Mutating a minibinder against CheW

The target is CheW, a bacterial chemotaxis protein that couples chemoreceptors to the kinase CheA. Its site is built largely from strands and offers hydrophobic side chains and exposed backbone, bordered by arginines.

Target sequence: MNNKKGADAKELLQLVTFKLGKEEYSLDILSVQEIIRHMEITRVPNAPVFVEGVINLRGRVIPVLDLRKRFGLGAEEMTAQARIIVVDIGSKTVGFRVDSVSEVLRLDADKVEPPPTLTSSIGSEYIKGVGKLDERLIILLDVAHVLTSIEKESLNEVSKAVA

Starting sequence of the 71-residue minibinder: SQEERDIAMMKIQLENMKELYEGGDFSDEVQDKMSYYYRRANKYAKANQFKEAMDLIEEAMKVEIKWLKQN

Predicted structure:
């Protein structure tokens, strides 16, 4: 099956990059709805451990995920550089709480390699590939698959529990 | 299709840009840049010039991220 969705060796990716610990990750720019500074996150009892809580973004209740916990990347103290990236993951809008947001960059799609087999610790299902730019390794997330279908359903319950 | 999805997401980004610079606590300089990029991107999007609109959305996001890194 050849459904490259317009991808070829000449396709130019437009990426928003961000940090989780010492690792650099990225999202397709079209997945990013906005980037906001810290705002009060309302904790939701009995939510999955990687769910920080919810925020009220102009009347919309949006669940906020702690990507460090989602990916099992150990806990570190958040700084004033922490941001929430509001992302469309298909049928839902969620916030990704990240350590910092770095930049927007363009990367030739032919510079994206399949994830190494050793990336199974964070799940190759979550990763579209790894881009190499100069001396940087940038992990390209597959936002549609960061959460399983079951986890997406549990986010509906989190949002309803607060509303 | 992927193209239809990309266009829909681009339109959402344009609405978010508008709300962001209208309600944000950006400096006047950043607000002016964001407003400029939004208006031009919106014009291209209405003319179905989606590549040009995407390029301007990218420029606006660069400005936003630079501001966020400093504030």
């Amino acid at each position: 099956m050849n459904n490259k969705k317009g991808a070829d060796a000449k396709e130019l990716l437009q990426l928003v990059t961000f940090k989780l610990g010492k690792e650099e990750y990225s999202l397709d720019i079209l997945s990013v709805q906005e980037i906001i500074r810290h705002m009060e996150i309302t904790r939701v009892p009995n939510a999955p451990v990687f769910v920080e809580g919810v925020i009220n973004l102009r009347g919309r209740v949006i669940p906020v995920l702690d990507l460090r916990k989602r990916f099992g990347l150990g806990a570190e103290e958040m700084t004033a550089q922490a941001r929430i990236i509001v992302v469309d993951i298909g049928s839902k809008t969620v916030g990704f709480r990240v350590d910092s947001v770095s930049e927007v960059l363009r990367l030739d799609a032919d510079k994206v390699e399949p994830p190494p087999t050793l990336t199974s610790s964070i799940g190759s299902e979550y990763i579209k590939g790894v881009g190499k730019l100069d001396e940087r390794l940038i992990i390209l997330l597959d936002v549609a698959h960061v959460l399983t279908s079951i986890e997406k359903e549990s986010l509906n319950e989190v949002s309803k529990a607060v509303a | 299709s992927q193209e239809e999805r990309d266009i829909a997401m681009m339109k959402i980004q344009l609405e978010n840009m508008k709300e962001l610079y209208e309600g944000g606590d950006f400096s006047d300089e950043v607000q002016d840049k964001m407003s400029y990029y939004y208006r031009r991107a919106n014009k291209y999007a209405k003319a179905n010039q989606f590549k040009e609109a995407m390029d301007l959305i990218e420029e606006a996001m660069k400005v936003e991220i630079k501001w966020l890194k400093q504030n």

The binder sets its first and third helices against CheW's I29, L30, V32, I35, V101 and V104, with R37, R58, R83 and R106 nearby. Every structure and binding effect here is predicted by computation, and none is measured. Each round mutates the incumbent, the best design so far, and only an improvement replaces it. Mutations always refer to binder residues.

1. In the third helix, E58 hydrogen-bonds to CheW's Q14, forms a salt bridge with R106 and lies against I29 and V104. What does E58A do? Computed binding goes up, and the variant becomes the incumbent. A58 only grazes the target's Q14, I29 and V104, while the binder's D55 takes over the bond to Q14. Fitting a long, charged side chain beside hydrophobic ones may have cost more than the salt bridge repaid.

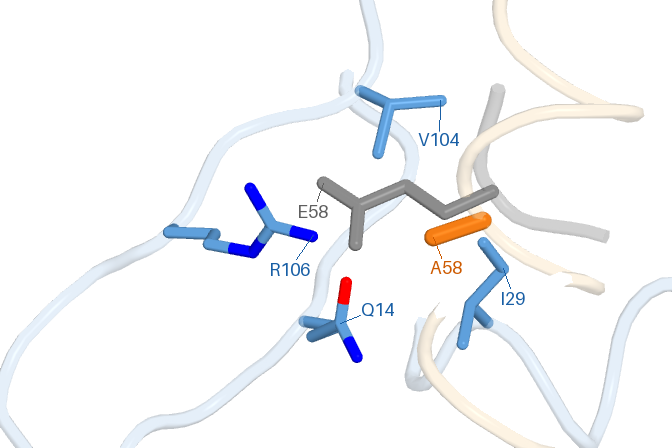
E58A beside CheW's Q14, I29, V104 and R106, with the old side chain gray, the new one orange and target residues blue. Here and below, any dashes link polar atoms that lie close in one sampled model; some don't hold up in repeat predictions, and the text doesn't count them.

2. N42, in the second helix, has no lasting contact with CheW. How does N42L fare? Computed binding is about the same, so the incumbent stays. The leucine also makes no lasting contact, which probably explains the indifference.

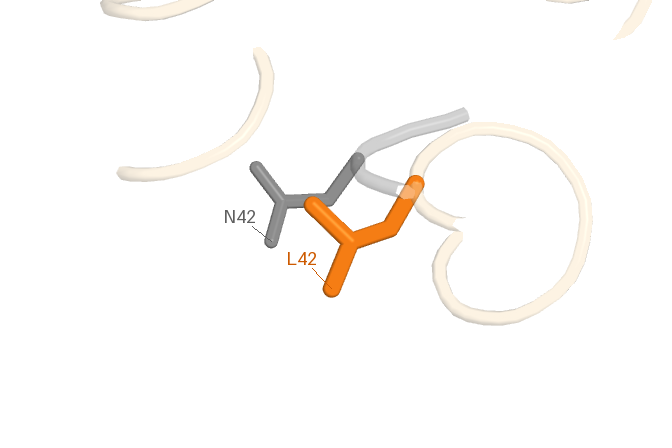
N42L, with no target residue close enough to draw.

3. Late in the third helix, L68 rests on CheW's I35 and hydrogen-bonds through its backbone to R83. What follows from L68V? It is expected to enhance affinity and is carried forward. Valine keeps both interactions, so local contacts do not explain the gain. Elsewhere, the binder's N16 settles against the target's Q33 and its K62 moves clear of the like-charged R106, either of which may help.

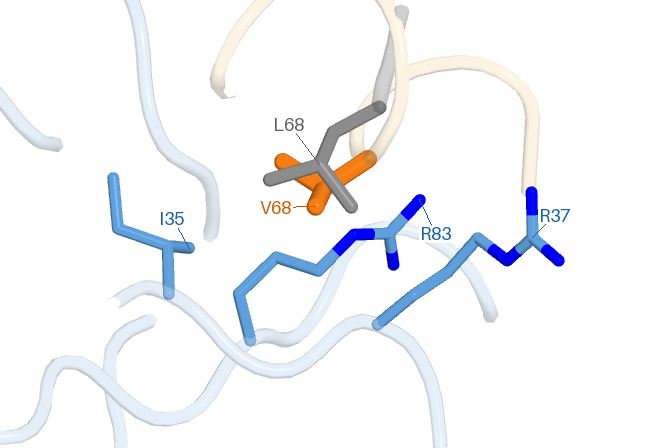
L68V with CheW's I35, R37 and R83.

4. V30, in the second helix, makes no regular contact with the target. Does V30T matter? Computed binding hardly moves, and the mutation is not kept. Threonine has nearly the shape of valine and likewise stays off the interface.

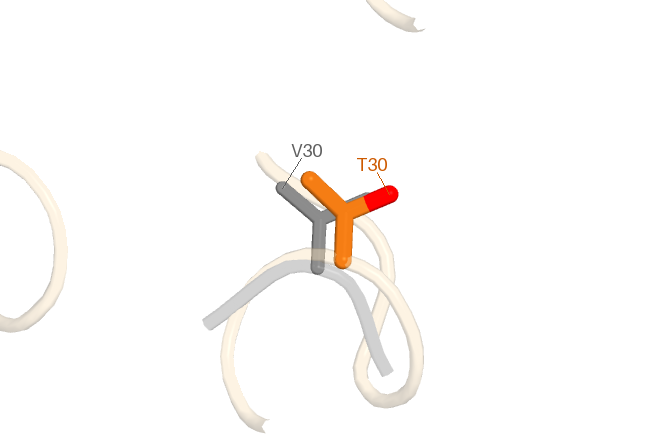
V30T, with no target residue in range.

5. Near the binder's C-terminus, W67 currently has no firm partner, while K69 hydrogen-bonds to the backbone of CheW's S102. What happens with W67Q+K69Y? Computed binding goes down sharply, and the binder can no longer be placed reliably. Losing lysine's hydrogen bond is a plausible cause, but the two mutations cannot be separated.

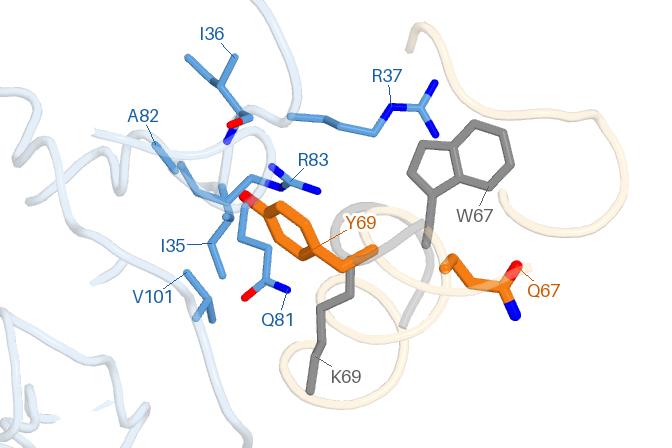
W67Q+K69Y near CheW's I35, R37, R83 and V101.

6. L20, in the first helix, leans on CheW's E34, and A58 skims Q14, I29 and V104. What is the effect of L20I+A58Q? The pair is expected to reduce affinity greatly, leaving no trustworthy model of the complex. Glutamine may bring back the crowding of a long side chain at 58, though branched isoleucine could also unsettle the first helix.

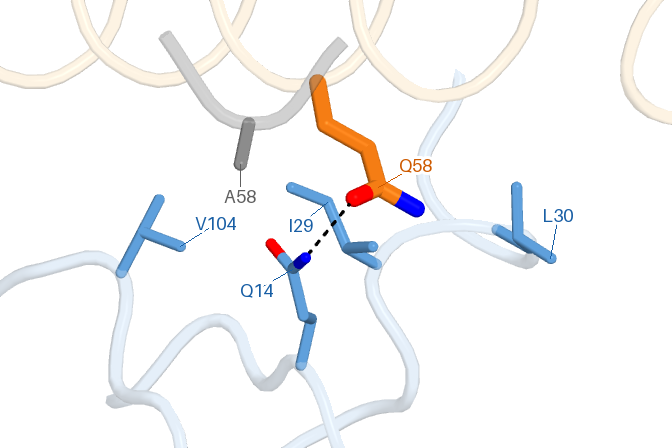
A58Q beside CheW's Q14, I29, L30 and V104.

7. G23, late in the first helix, brushes CheW's R58, and F26, in the following loop, has no consistent target contact. Where does G23S+F26V lead? Computed binding goes up, and both mutations join the incumbent. Neither new residue engages CheW, but the binder's M9 now meets the target's Q33 and D88, and its I12 meets Q33. The pair may reposition the first helix, and neither mutation can be credited alone.

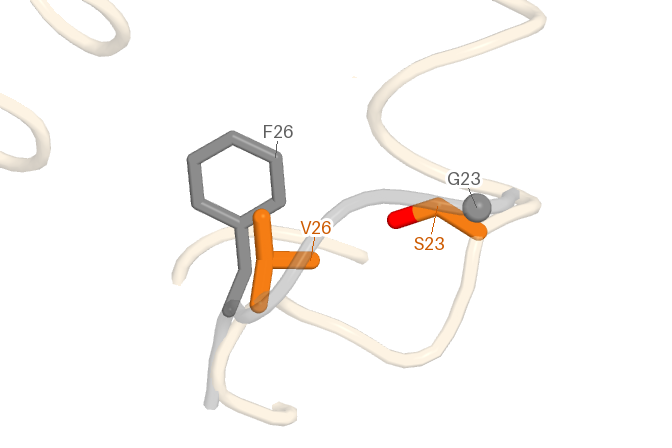
G23S+F26V, with no target residue near enough to show.

8. M9, in the first helix, now lies against CheW's L30, Q33 and D88, while N42 remains off the interface. How does M9E+N42L compare? Computed binding goes down. Neither new side chain holds on to the target, and the binder's Q13 loses its bond to the backbone of CheW's I29. Since N42L was neutral earlier, M9E is the likelier cause.

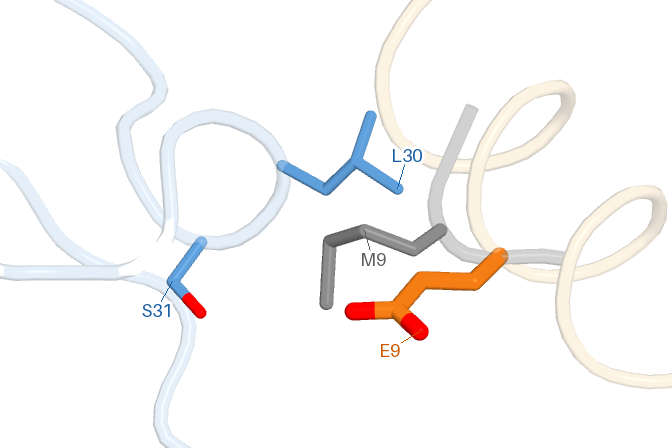
M9E near CheW's L30 and S31.

9. F50, in the third helix, has no persistent contact with CheW. What comes of F50I? It is expected to reduce affinity. Isoleucine makes no such contact either, so the interface offers no explanation. The aromatic ring may support the binder's own fold.

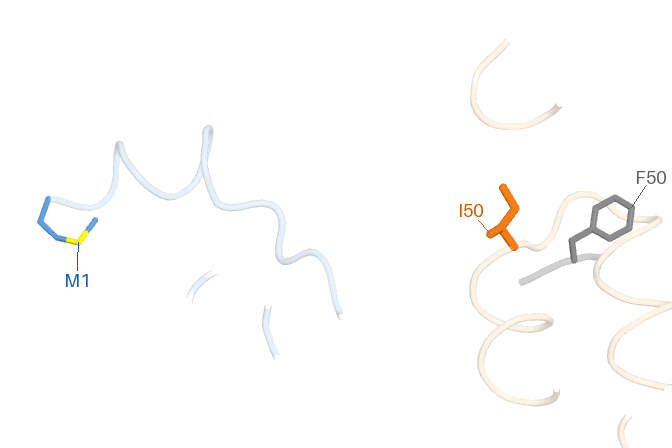
F50I with CheW's M1.

10. K46, in the second helix, is off the interface, while V68 now touches CheW's R37 and R83, with a backbone bond to the latter. What does K46L+V68L bring? Computed binding stays roughly level, and the incumbent stands. L46 finds no partner, and L68 keeps the backbone bond while resting on the target's I35 and R37. Valine's earlier advantage may depend on context, or K46L may offset its loss.

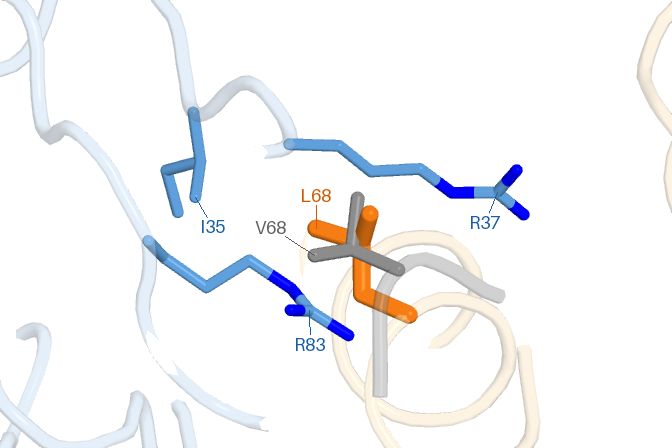
V68L with CheW's I35, R37 and R83.

11. M9 still spans CheW's L30, Q33 and D88. What does M9E do alone? Computed binding goes down. Glutamate retains only L30, and the binder's N16 loses its hydrogen bonds to the target's R58 and Q33 backbone. A negative charge probably sits poorly between a leucine and an aspartate, where neutral, flexible methionine fits.

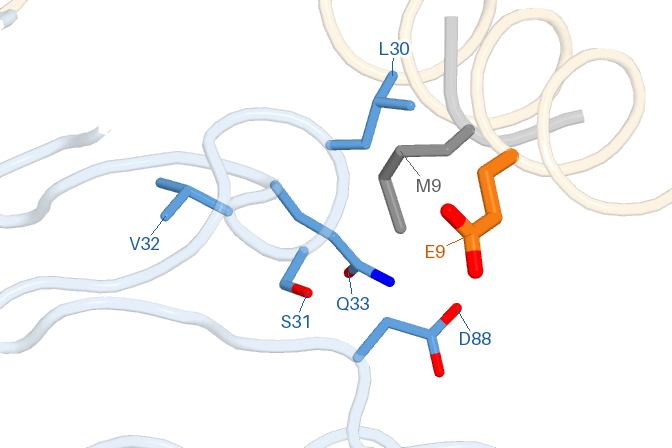
M9E among CheW's L30, S31, V32, Q33 and D88.

12. The terminal N71 lies against CheW's R37 and bonds to it through its backbone. Is anything altered by N71S? Expected affinity is essentially unchanged, and the mutation is set aside. Serine also touches and hydrogen-bonds to R37, suggesting that either small polar residue can serve.

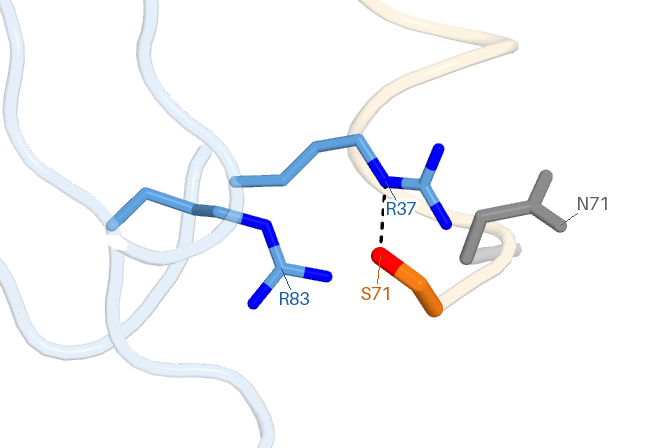
N71S with CheW's R37 and R83.

13. A58 lightly touches CheW's Q14, I29 and V104, and K69 bonds to the S102 backbone. What results from A58F+K69F? Computed binding goes down steeply. F58 presses on those same neighbours as well as the target's L105 and R106, but the binder's D55 loses its bond to Q14. F69 cannot donate lysine's hydrogen bond and only skims the surface. Crowding at 58, the missing bond at 69, or both could be responsible.

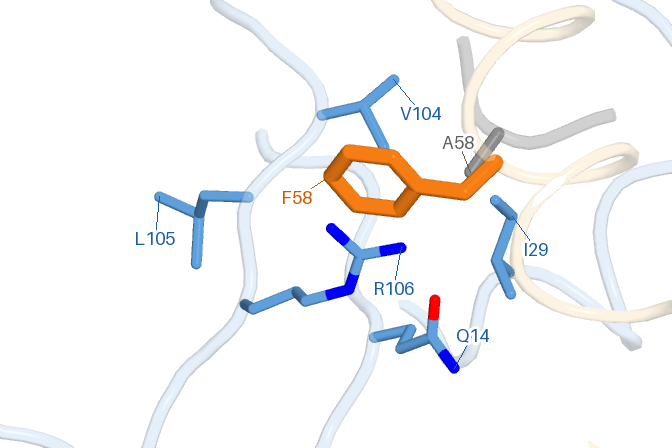
A58F against CheW's Q14, I29, V104, L105 and R106.

14. Q13, in the first helix, hydrogen-bonds to the backbone of CheW's I29 and V32. How is Q13E received? It is expected to reduce affinity greatly. Glutamate loses hold of the target, the binder shifts, and its N16 lets go of CheW's Q33 backbone. Glutamine's amide can donate hydrogen bonds to backbone carbonyls, whereas a carboxylate of nearly identical shape cannot, which likely accounts for the loss.

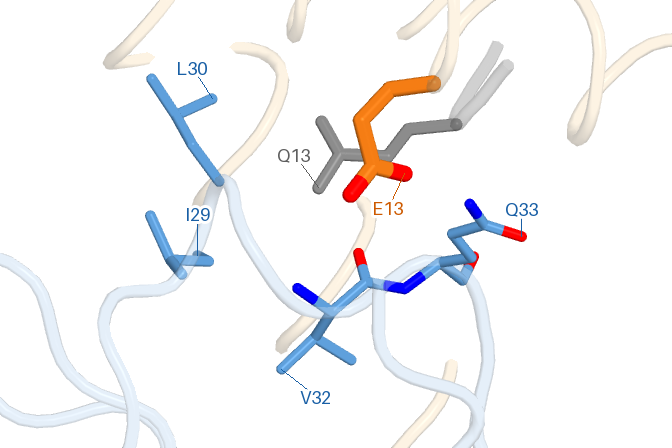
Q13E beside CheW's I29, L30, V32 and Q33.

15. E19, also in the first helix, forms a salt bridge with CheW's R58. What about E19K? Computed binding goes down. Lysine scarcely reaches that arginine, and the binder's N16 loses its bond to it too. The charge reversal presumably turns attraction into repulsion.

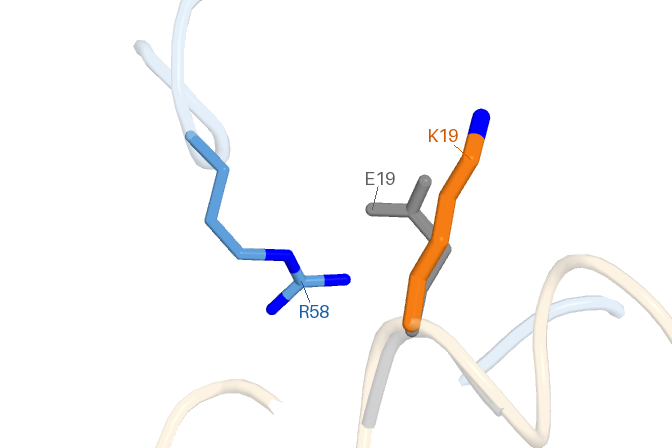
E19K near CheW's R58.

16. A58 sits lightly by CheW's Q14, I29 and V104, while I65, further along the third helix, nestles against I35, V101 and E103. How does A58L+I65L perform? The pair is expected to reduce affinity. Both leucines reach further, L58 adding the target's R106 and L65 adding S102 and V104, yet the binder's M9 and I12 leave Q33 and its Q13 loses the I29 backbone bond. A changed fit along the third helix may lever the first out of place.

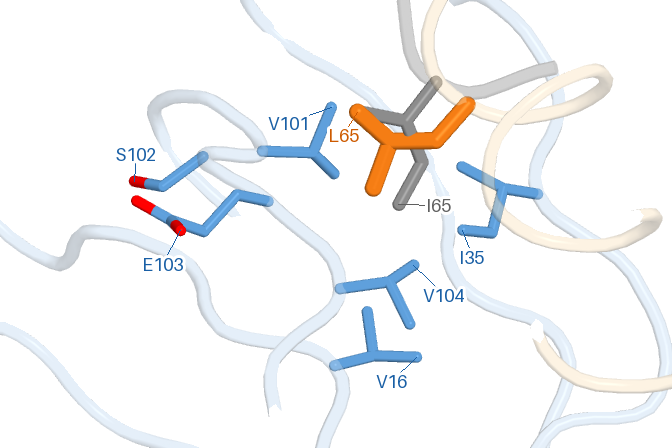
I65L among CheW's V16, I35 and V101 through V104.

17. D25, in the loop after the first helix, just reaches CheW's R37, and I65 covers I35, V101 and E103. What is predicted for D25H+I65V? Computed binding goes down by a wide margin. Histidine has no stable contact, and the shorter valine keeps only the target's V101. An underfilled hydrophobic patch is a reasonable explanation, although removing a negative charge near R37 may contribute.

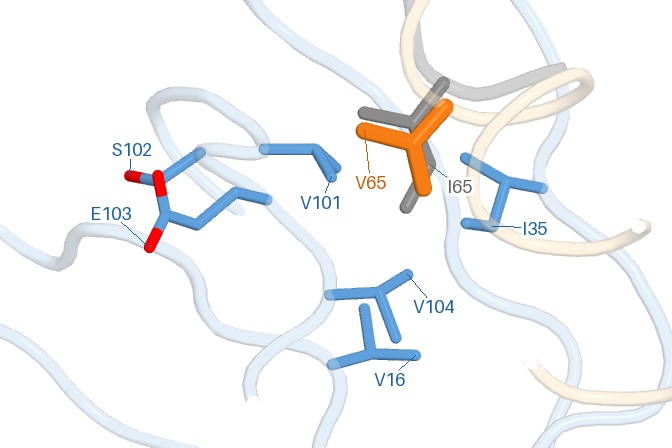
I65V among CheW's V16, I35 and V101 through V104.

18. E3, early in the first helix, has no regular partner on CheW, while N71 holds R37. What happens with E3L+N71V? Computed binding goes down. Neither new residue engages the target, so the bond to R37 is gone. Together with the tolerated serine, this suggests a polar preference at 71, though E3L may share the blame.

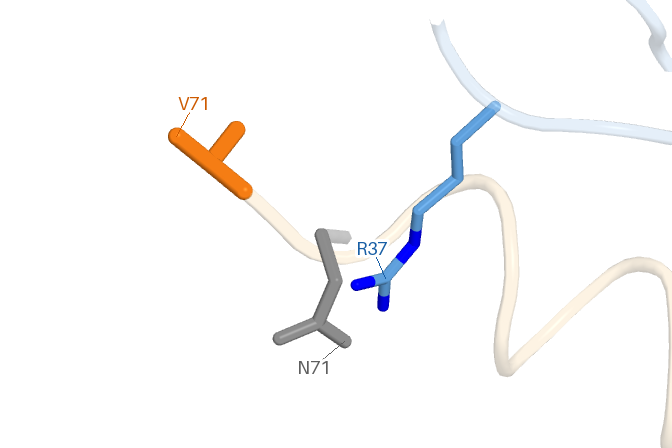
N71V near CheW's R37.

19. F50 is off the interface, and W67 now rests against CheW's R37. What does F50V+W67Y do? It is expected to reduce affinity severely. Neither replacement maintains a target contact, and the binder's M9, I12 and N16 lose their earlier interactions with CheW's Q33. Tyrosine may cover the arginine less well than tryptophan, but round 9 shows that replacing F50 can be costly by itself.

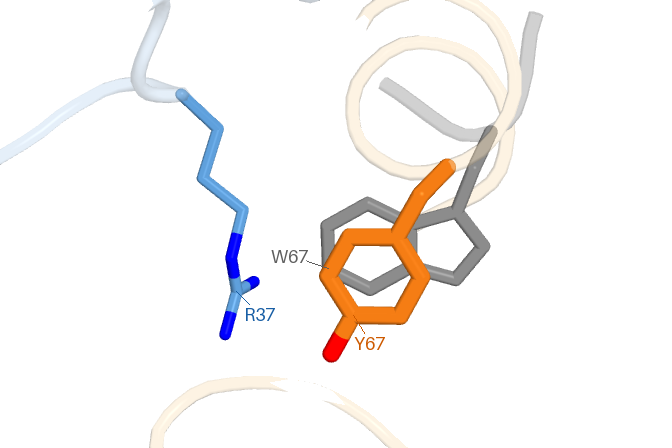
F50V+W67Y at position 67, near CheW's R37.

The best design is the incumbent from round 7, carrying G23S+F26V+E58A+L68V. Its computed binding is far above that of the start, and its interface is predicted with confidence.

Final sequence: SQEERDIAMMKIQLENMKELYESGDVSDEVQDKMSYYYRRANKYAKANQFKEAMDLIAEAMKVEIKWVKQN

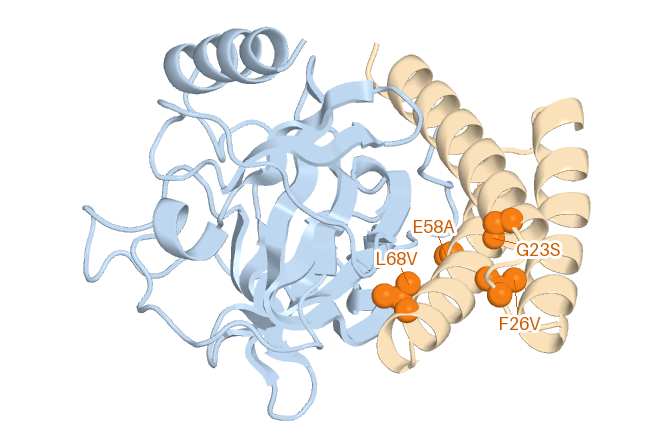
The final complex, with CheW pale blue, the binder pale orange and side chains that differ from the start shown as orange spheres.

On the binder's first helix, the predictions favor a neutral hydrogen-bond donor at 13 for CheW's I29 and V32 backbone, methionine at 9 over L30 and Q33, and an acid at 19 facing R58. Glutamate at 9 or 13 and lysine at 19 are to be avoided. The binder's N16 adds hydrogen bonds to the target's Q33, E34 and R58, though it is never mutated.

On the third helix, the predictions favor a small residue at 58, flanked by M54 and M61, which are untested but cover the hydrophobic patch around CheW's I29. With less certainty, because the evidence comes from paired mutations, they favor isoleucine at 65 for the target's I35 and V101, tryptophan at 67 for R37 and lysine at 69 for the S102 backbone. Valine at 68 has a context-dependent edge over leucine, and a small polar residue suits 71. Away from the interface, F50 is best retained, along with S23 and V26 as a pair. Adding bulk at 58 merely to touch more of CheW is best avoided, since every variant that does so has lower computed binding.